The target is small ribosomal subunit protein bS6 from an unclassified member of candidate division Zixibacteria: MKKYETTFVLDSVLDNDSIEKEIKKVSDVITNSGGNIIKSEKWGIKRFAYPIAGKQQGFYTYIVFEGSPKTPQELEKIYKLNEACLRFLTVIHSGEEISAVTEKKPEVTTGAK

The starting nanobody, numbered sequentially rather than by an antibody scheme: QVQLVESGGGLVQAGASLRLSCAASGSFSWSHVKEMGWYRQAPGKQRELVAAISAADGSTNYADSVKGRFTISRDRAKNMVYLQMNSLKPEDTAVYYCNFELGVLGATFDSWGQGTQVTVSS

Here is the predicted structure of the unmutated complex.
Amino acid sequence: MKKYETTFVLDSVLDNDSIEKEIKKVSDVITNSGGNIIKSEKWGIKRFAYPIAGKQQGFYTYIVFEGSPKTPQELEKIYKLNEACLRFLTVIHSGEEISAVTEKKPEVTTGAK
Amino acid sequence: QVQLVESGGGLVQAGASLRLSCAASGSFSWSHVKEMGWYRQAPGKQRELVAAISAADGSTNYADSVKGRFTISRDRAKNMVYLQMNSLKPEDTAVYYCNFELGVLGATFDSWGQGTQVTVSS
């Protein structure tokens, strides 16, 4: 099992109940694939530096989890199908991946809808 | 979110040295961090940049008033950012704040520590 972090951005027009429902969907993918959630944080509404899909802001959620390498692929599928999900990124949560930030691009999927 | 805790402040006489430490913890990735820095705010004044270090290439930027006296550094393995303050002057008296500037999926935002008091007596 490896430690991952996943960040996703929801359309800020969603109410709190809808946001919690979307967070639960992500959490369920992690746990149903045998993973363990270490940390789940709502970072709240953040303003974009430029409009994304015509939106000026989004609701950020950050989750750190342990899981199999298949879990990031499953998360990507649900993010891509979710019309309320504006952006997402899942990466390995390790110091070695962070320390290589200036020399090469991560081998992860970033989605914009 | 990242949580920042400053330490190392205190009361010292002019000419003394202090080393401030900033411990980063919580839910963060170094890939989110664009810049780390120290700011200070004296009573009745605006918060001002003291020193910053770029996460990308390690380049540093200092306020003119502290150049040659203060040095910012980082230890990514320990999740620490430091400010070495030498030749302290009474005008360095302020609350010092650690700051991480983060960039995540199209947004830029800051995390701040609670601050640590530095008082320099003449």
């Amino acid at each position: 099992m490896k430690k991952y972090e996943t960040t996703f951005v929801l359309d800020s027009v969603l109410d709190n109940d809808s946001i919690e429902k979307e967070i639960k969907k992500v959490s369920d993918v992690i746990t149903n694939s045998g993973g363990n959630i270490i940390k789940s944080e709502k970072w709240g509404i953040k303003r974009f530096a430029y409009p994304i899909a015509g939106k000026q802001q989004g609701f950020y959620t950050y989750i750190v989890f342990e899981g199999s390498p298949k879990t990031p692929q499953e998360l990507e599928k649900i993010y891509k199908l979710n019309e309320a999900c504006l952006r997402f990124l899942t990466v390995i949560h390790s110091g070695e991946e962070i320390s290589a930030v200036t020399e090469k691009k991560p081998e992860v999927t970033t989605g914009a809808k | 979110q990242v949580q920042l805790v400053e330490s190392g402040g205190g009361l010292v006489q002019a000419g003394a040295s202090l080393r401030l430490s900033c411990a980063a913890s919580g839910s963060f990735s170094w890939s989110h961090v664009k810049e780390m820095g120290w700011y200070r705010q004296a009573p009745g004044k605006q918060r001002e940049l003291v020193a910053a270090i770029s996460a990308a290439d390690g380049s540093t930027n200092y306020a003119d008033s502290v150049k040659g006296r203060f040095t910012i550094s980082r230890d990514r393995a320990k999740n620490m950012v430091y400010l070495q303050m030498n030749s302290l002057k009474p005008e360095d008296t302020a609350v010092y704040y650690c700051n991480f500037e983060l960039g995540v999926l199209g947004a830029t935002f800051d995390s701040w520590g609670q601050g640590t008091q530095v008082t320099v007596s003449s």

Binding was never measured; every structure and outcome here is a computer prediction.

With S31Y+G106T, the predicted interface is likely worse than the starting design's. Binder S31, in CDR1, only grazes target E5, while G106, in CDR3, makes a backbone-to-backbone hydrogen bond with target A49. The mutant has no reliable pose, so its contacts cannot tell us which replacement is responsible. The starting design remains the incumbent, the best so far.

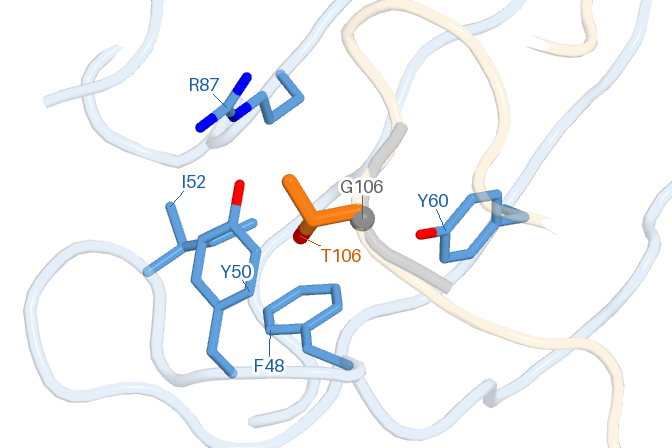
G106T near target F48, Y50, I52, Y60 and R87, with the old side chain gray, the new one orange and target residues blue. Throughout, dashed lines are the polar contacts of just the one model drawn; the text follows the consensus of the predictions, so the two can differ.

F28W+F109W makes the modelled binder far stickier toward the target. In CDR3, W109 lies against target W43 and K46, as F109 did, and its larger ring may cover them better. In CDR1, W28 still brushes target Y62 but no longer H93. The pose shifts: binder Q1 gains hydrogen bonds to target K46 and the W43 backbone, and binder A107 now meets K46 too. Neither tryptophan can be credited separately, and both enter the new incumbent.

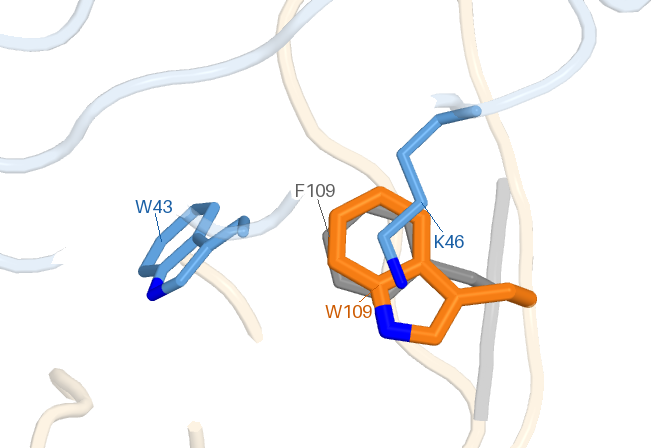
F109W beside target W43 and K46.

Following G26L, the binder is predicted to bind much less tightly, and the replacement is dropped. G26, in CDR1, makes only glancing contact with target K39, and the mutant cannot be placed with confidence. So slight a contact explains little. Glycine allows backbone angles that leucine disfavors, and the loop may depend on them.

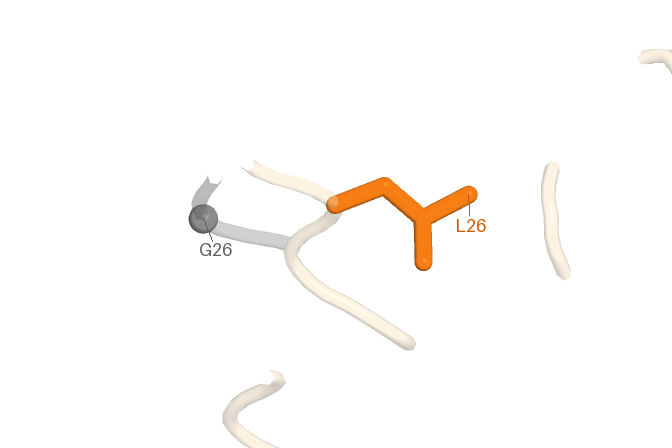
G26L laid onto the incumbent's pose, with no target residue close enough to draw.

Against the target, the A107E form performs far worse than the incumbent in the prediction. Binder A107 nestles among target K46, F48 and Y60, with its backbone hydrogen-bonded to Y60. Glutamate might seem a natural partner for the lysine, yet no dependable pose emerges. The space probably suits a methyl group better than a longer, charged side chain.

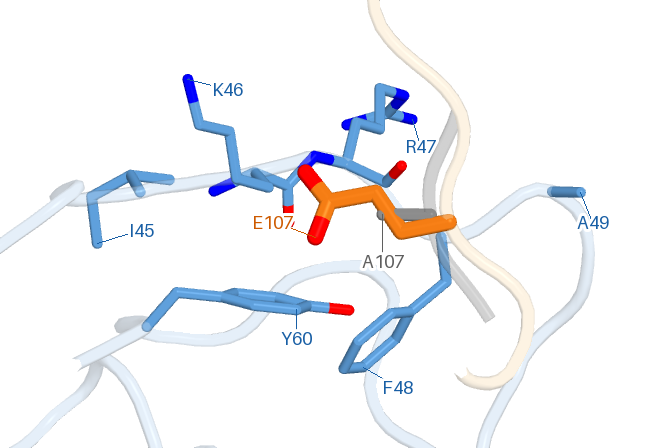
A107E laid onto the incumbent's pose, near target K46, R47, F48 and Y60.

Should the binder carry L105I+A107L, its predicted affinity falls sharply. Binder L105 fills a largely hydrophobic patch formed by target T7, V9, Y60, R87, F88 and L89. Isoleucine keeps the backbone hydrogen bond to Y60 but loses the packing there, while L107 loses both F48 and its own bond to Y60. In the shifted pose, binder Q1 also lets go of target E41 and W43. Both replacements stay hydrophobic, which suggests that shape matters too.

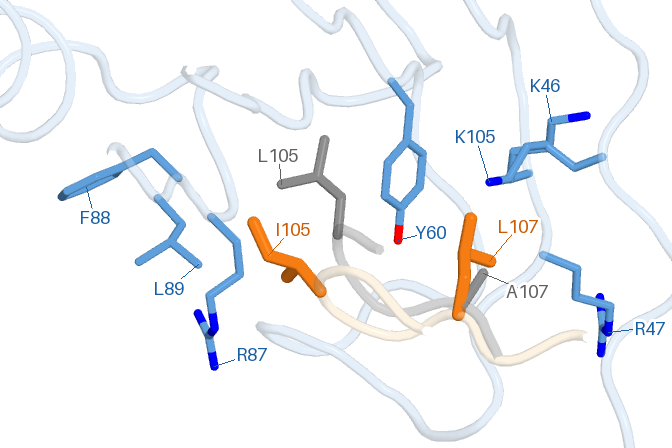
L105I+A107L near target K46, Y60, R87, F88 and L89, with the old binder laid onto the new pose.

The computed interface for G106V+W109F is likely much poorer than the incumbent's. No trustworthy pose remains to show what becomes of the bond from binder G106 to target A49, or of W109's contacts with target W43 and K46. Phenylalanine at 109 was compatible with a pose in the starting design, so suspicion falls on the valine, which branches next to the backbone as threonine does.

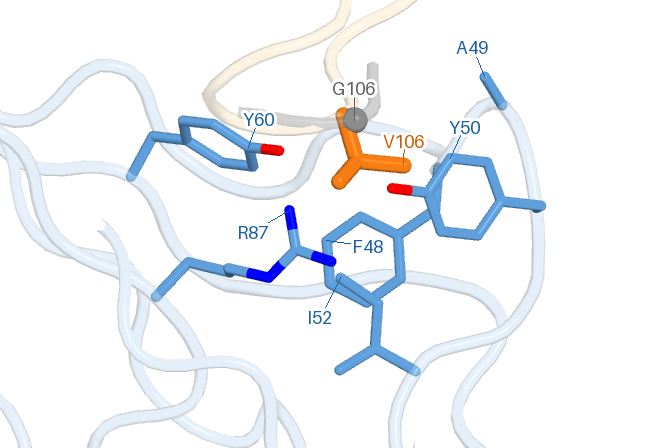
G106V near target F48, A49, Y50, I52 and R87.

S29L+V104D leaves the modelled binder far less sticky, with no convincing pose. Binder S29 hydrogen-bonds to target E5, which a leucine side chain cannot do. Binder V104 rests against target W43 and Y60, and its backbone bonds to Y60. Aspartate would put a charge against those aromatic rings, a plausible cost, though either replacement could contribute.

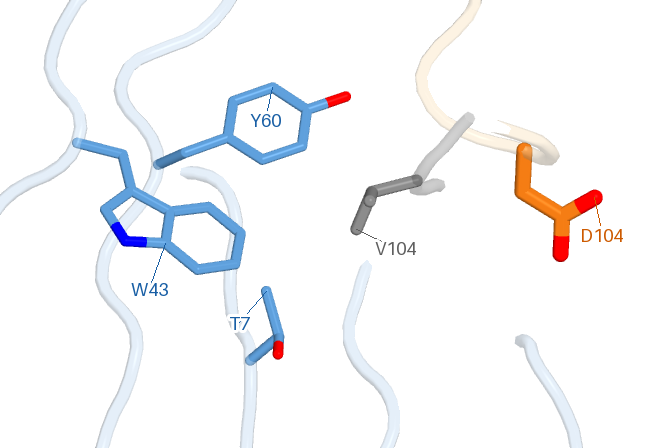
V104D laid onto the incumbent's pose, near target T7, W43 and Y60.

After S29H+A107V, binding is expected to be much weaker. Histidine replaces the small hydroxyl group that bonds to target E5, and valine adds bulk beside target K46, F48 and Y60. The model finds no settled pose. The replacements cannot be separated, but the result fits the idea that binder position 107 has little spare room.

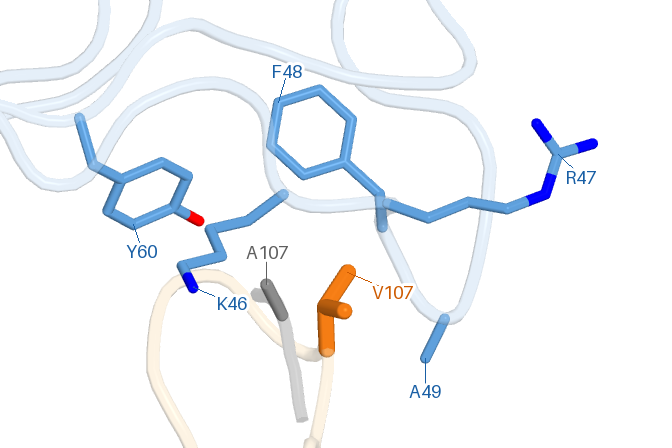
A107V laid onto the incumbent's pose, near target K46, F48, A49 and Y60.

The S31N+G106Y form is predicted to fare far worse than the incumbent. Binder N31 skims target E5 and several more residues without engaging them firmly. Y106 keeps the backbone bond to target A49 and adds contacts with Y50, I52 and R87. However, the pose shifts, and binder V104 loses its bond to target Y60, A107 its contact with F48, and Q1 its bond to K46. The new contacts apparently do not repay those losses.

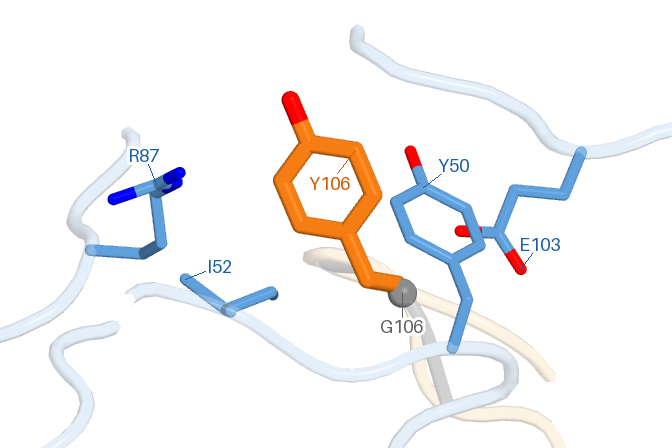
G106Y near target Y50, I52 and R87, with the old binder laid onto the new pose.

If the binder carries S27V+L105Y, its computed affinity drops steeply, and its pose becomes uncertain. In CDR1, S27 hydrogen-bonds to target E41 and touches Y62; valine lacks the hydroxyl for that bond. Tyrosine at 105 brings a long, rigid ring to the patch around target V9 and F88, where leucine fits. Either could be damaging.

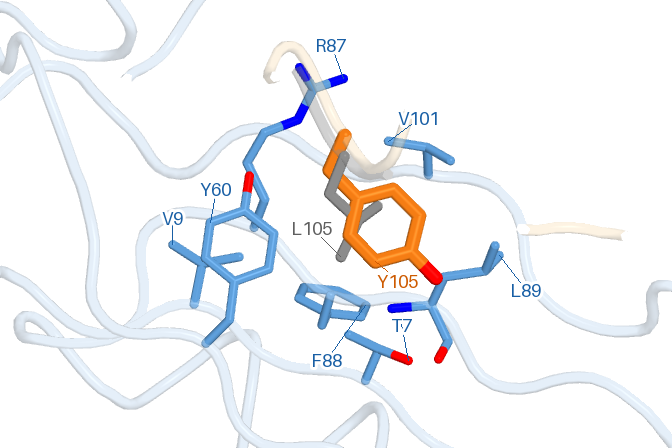
L105Y laid onto the incumbent's pose, near target T7, V9, Y60, R87, F88 and L89.

For S27R+S29A, the predicted interface is likely far worse than the incumbent's. Binder R27 lies along target E41 and W43 and bonds to the K42 backbone, but serine's hydrogen bond to E41 is gone. A29 trades the bond to target E5 for contact with W43 and Y62. As the pose moves, binder H32 gains a bond to target T7, while Q1 loses E41 and W43. An opposite charge near E41 is evidently no guarantee of improvement.

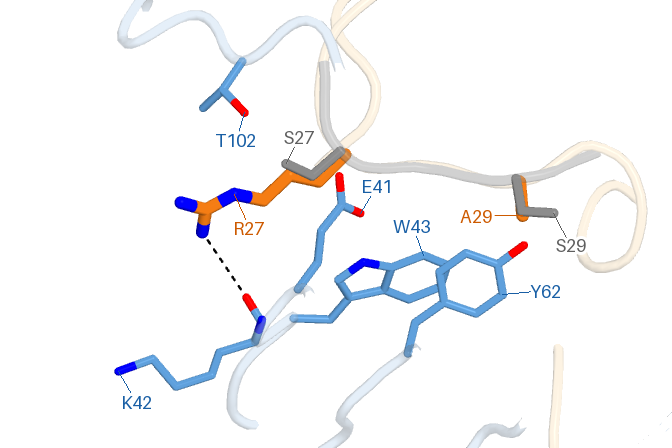
S27R+S29A near target E41, K42, W43 and Y62, with the old binder laid onto the new pose.

In the model, G106N renders the binder much less sticky. Asparagine retains the backbone bond to target A49, adds a hydrogen bond to Y50, and touches Y50 and I52. Meanwhile the pose shifts, so that binder V104 loses target W43 and its bond to Y60, and A107 loses K46. This single replacement suggests that making room for a side chain at 106 unseats its neighbors.

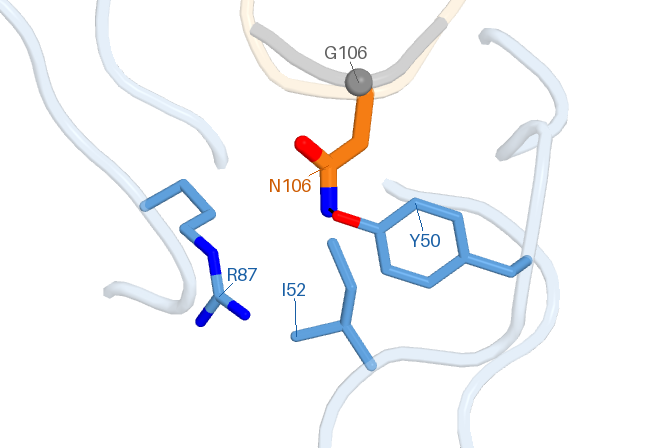
G106N near target Y50, I52 and R87, with the old binder laid onto the new pose.

Following G106R, the binder is expected to hold the target far less tightly. Arginine keeps the A49 bond, lies against target F48, Y50 and I52, and bonds to Y50 and the P51 backbone. It also brings positive charge near target R87. Binder L105 loses target L89, and A107 loses F48 and its bond to Y60. Repulsion may contribute, but neutral asparagine also fares badly, so disturbance of the loop is the likelier common cause.

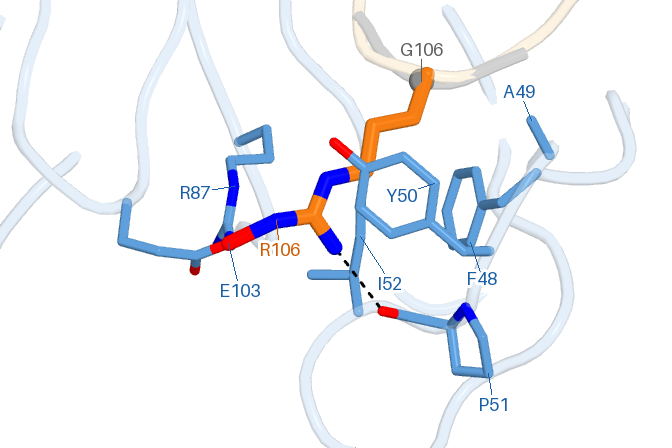
G106R near target F48, A49, Y50, P51, I52 and R87.

Against the target, the modelled S29Y+V104Y form performs far below the incumbent. Binder Y29 keeps a hydrogen bond to target E5 and adds others to Y62 and H93. Y104 retains its backbone bond to target Y60, but its packing moves from W43 and Y60 to T7 and L89. In the altered pose, binder H32 leaves target W43 and Y62, and L105 leaves R87. Losing contact with the target's aromatic rings may outweigh the added hydrogen bonds.

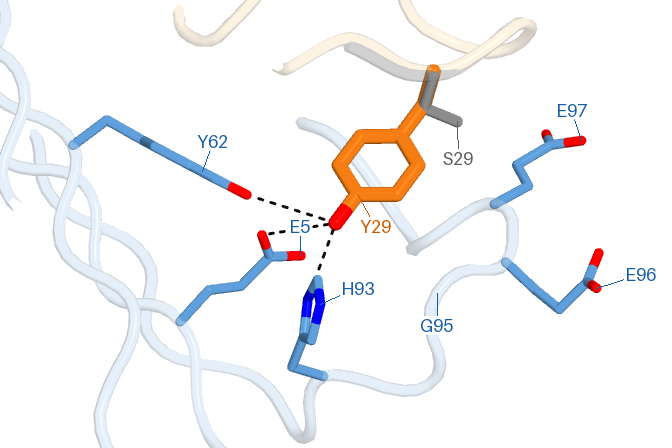
S29Y near target E5, Y62, H93, G95 and E96, with the old binder laid onto the new pose.

Should the binder carry K34R+G103F, its predicted affinity rises. Position 34, in CDR1, has no lasting target contact before or after. In CDR3, G103 has none either, and F103 merely brushes target A49. The pose shifts, and binder S29 actually loses its bond to target E5. These contacts do not explain the gain, which cannot be assigned to one replacement. Both are carried forward in the new incumbent.

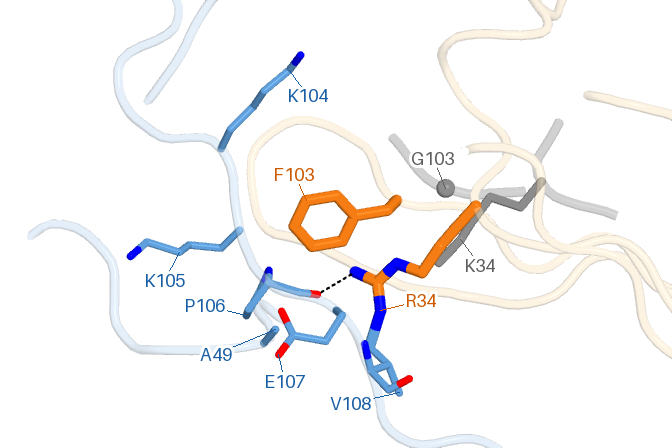
K34R+G103F, with target A49 and K104 through V108 drawn.

With W28Y+S29I, the computed interface is likely much worse than the incumbent's. Binder Y28 gives up tryptophan's faint contact with target Y62. Like the serine before it, I29 only grazes target E5 and Y62, now also H93 and I98. Binder S27 stops packing against target E41 as the pose adjusts. These small changes do not readily account for so large a decline.

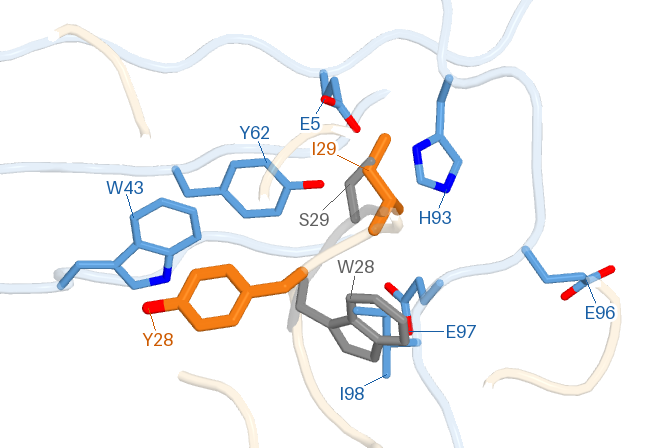
W28Y+S29I near target E5, Y62, H93 and I98, with the old binder laid onto the new pose.

S54N makes the binder about as sticky as the incumbent in the model. Neither serine nor asparagine at this CDR2 position holds a steady target contact, which fits the neutral result. Binder S27 again loses its packing against target E41, so that loss alone seems to cost little. The incumbent keeps S54.

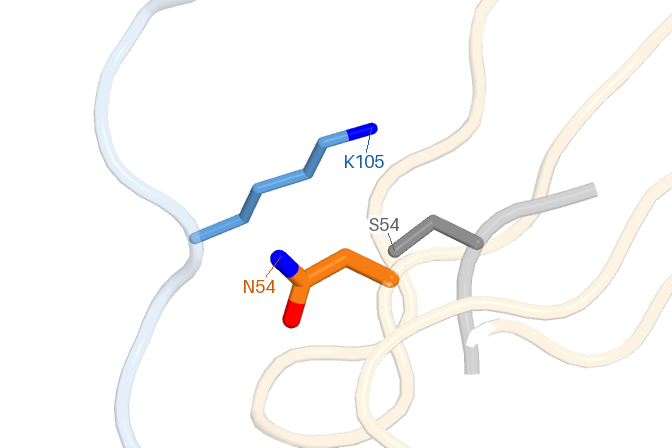
S54N with target K105.

Following S31W, the binder is predicted to bind more tightly. S31 has no steady target contact in the incumbent, whereas W31 hydrogen-bonds to target E5 and lies against E5, L89 and I98. Binder S29 also regains its bond to E5. Tryptophan seems suited to this mixed surface, offering a ring NH to the carboxylate and a broad face to the hydrophobic residues. The earlier tyrosine and asparagine here each came with a replacement of G106, so neither was tested alone. W31 joins the incumbent.

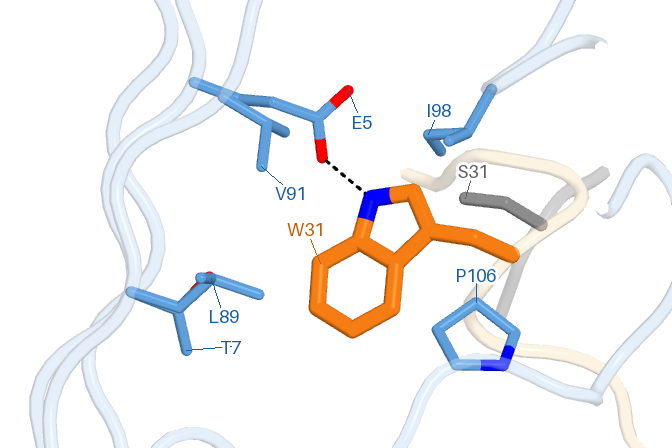
S31W near target E5, T7, L89, V91 and I98.

The L105N form is predicted to perform far worse than the incumbent, and it has no credible pose. Asparagine is not much smaller than leucine, but it offers a polar amide to the patch around target V9, Y60, F88 and L89. Together with the isoleucine and tyrosine mutants, this suggests that the site needs both leucine's hydrophobicity and its shape. L105 stays.

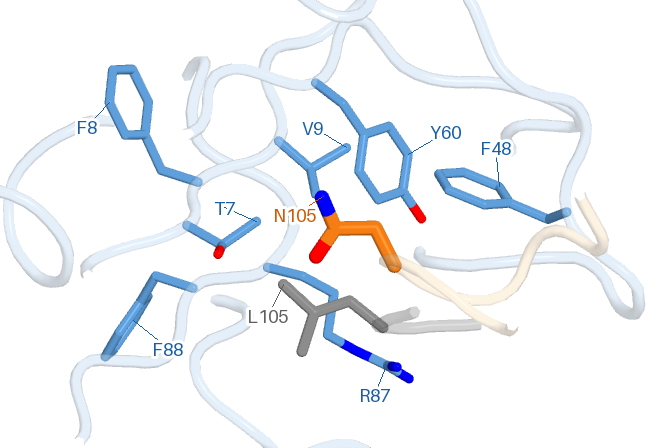
L105N laid onto the incumbent's pose, near target T7, V9, Y60, R87 and F88.

The best design overall carries F28W+S31W+K34R+G103F+F109W. Its interface is confidently modelled and predicted to be far better than the starting one.

Its sequence is: QVQLVESGGGLVQAGASLRLSCAASGSWSWWHVREMGWYRQAPGKQRELVAAISAADGSTNYADSVKGRFTISRDRAKNMVYLQMNSLKPEDTAVYYCNFELFVLGATWDSWGQGTQVTVSS

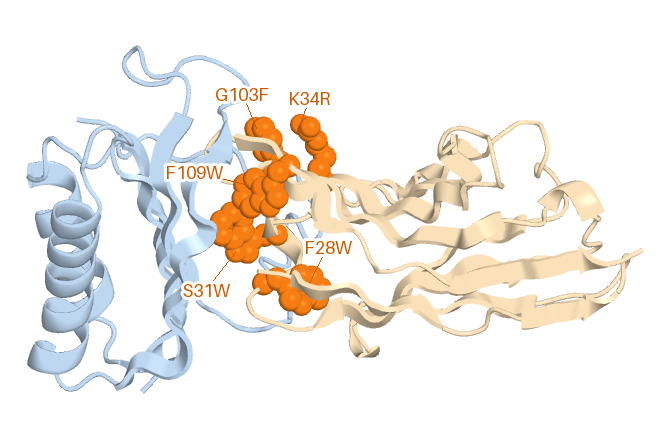
The whole final complex, with the target pale blue, the binder pale orange and the side chains that differ from the start as orange spheres.

The predictions favor a binder that keeps CDR3 residues 104 to 107 closely fitted around target Y60. That means a compact hydrophobic valine at 104 against target W43 and Y60, leucine at 105 in the patch from T7 and V9 to R87, F88 and L89, glycine at 106 bonded to the A49 backbone, and a small alanine at 107 beside K46 and F48. The backbones of 104, 105 and 107 all hydrogen-bond to Y60.

Around this core, the predictions favor glycine at binder position 26, whose backbone bonds to target K39 in the final model, and small hydrogen-bonding side chains at 27 and 29, facing target E41 and E5. The serines there were only ever replaced alongside other changes, so their case is less certain. Binder Q1 and H32 add contacts with target W43.

Large aromatic side chains are favored on the flanks: W31 against target E5, L89 and I98, W109 against W43 and K46, and F103, which reaches target V108 in the final model. Only W31 shows its benefit in isolation, since W109 arrives with W28 and F103 with R34. The predictions argue against polar, charged or bulkier residues in the CDR3 core, against replacing G26 or G106, and against gaining new contacts at the expense of those with target W43 and Y60.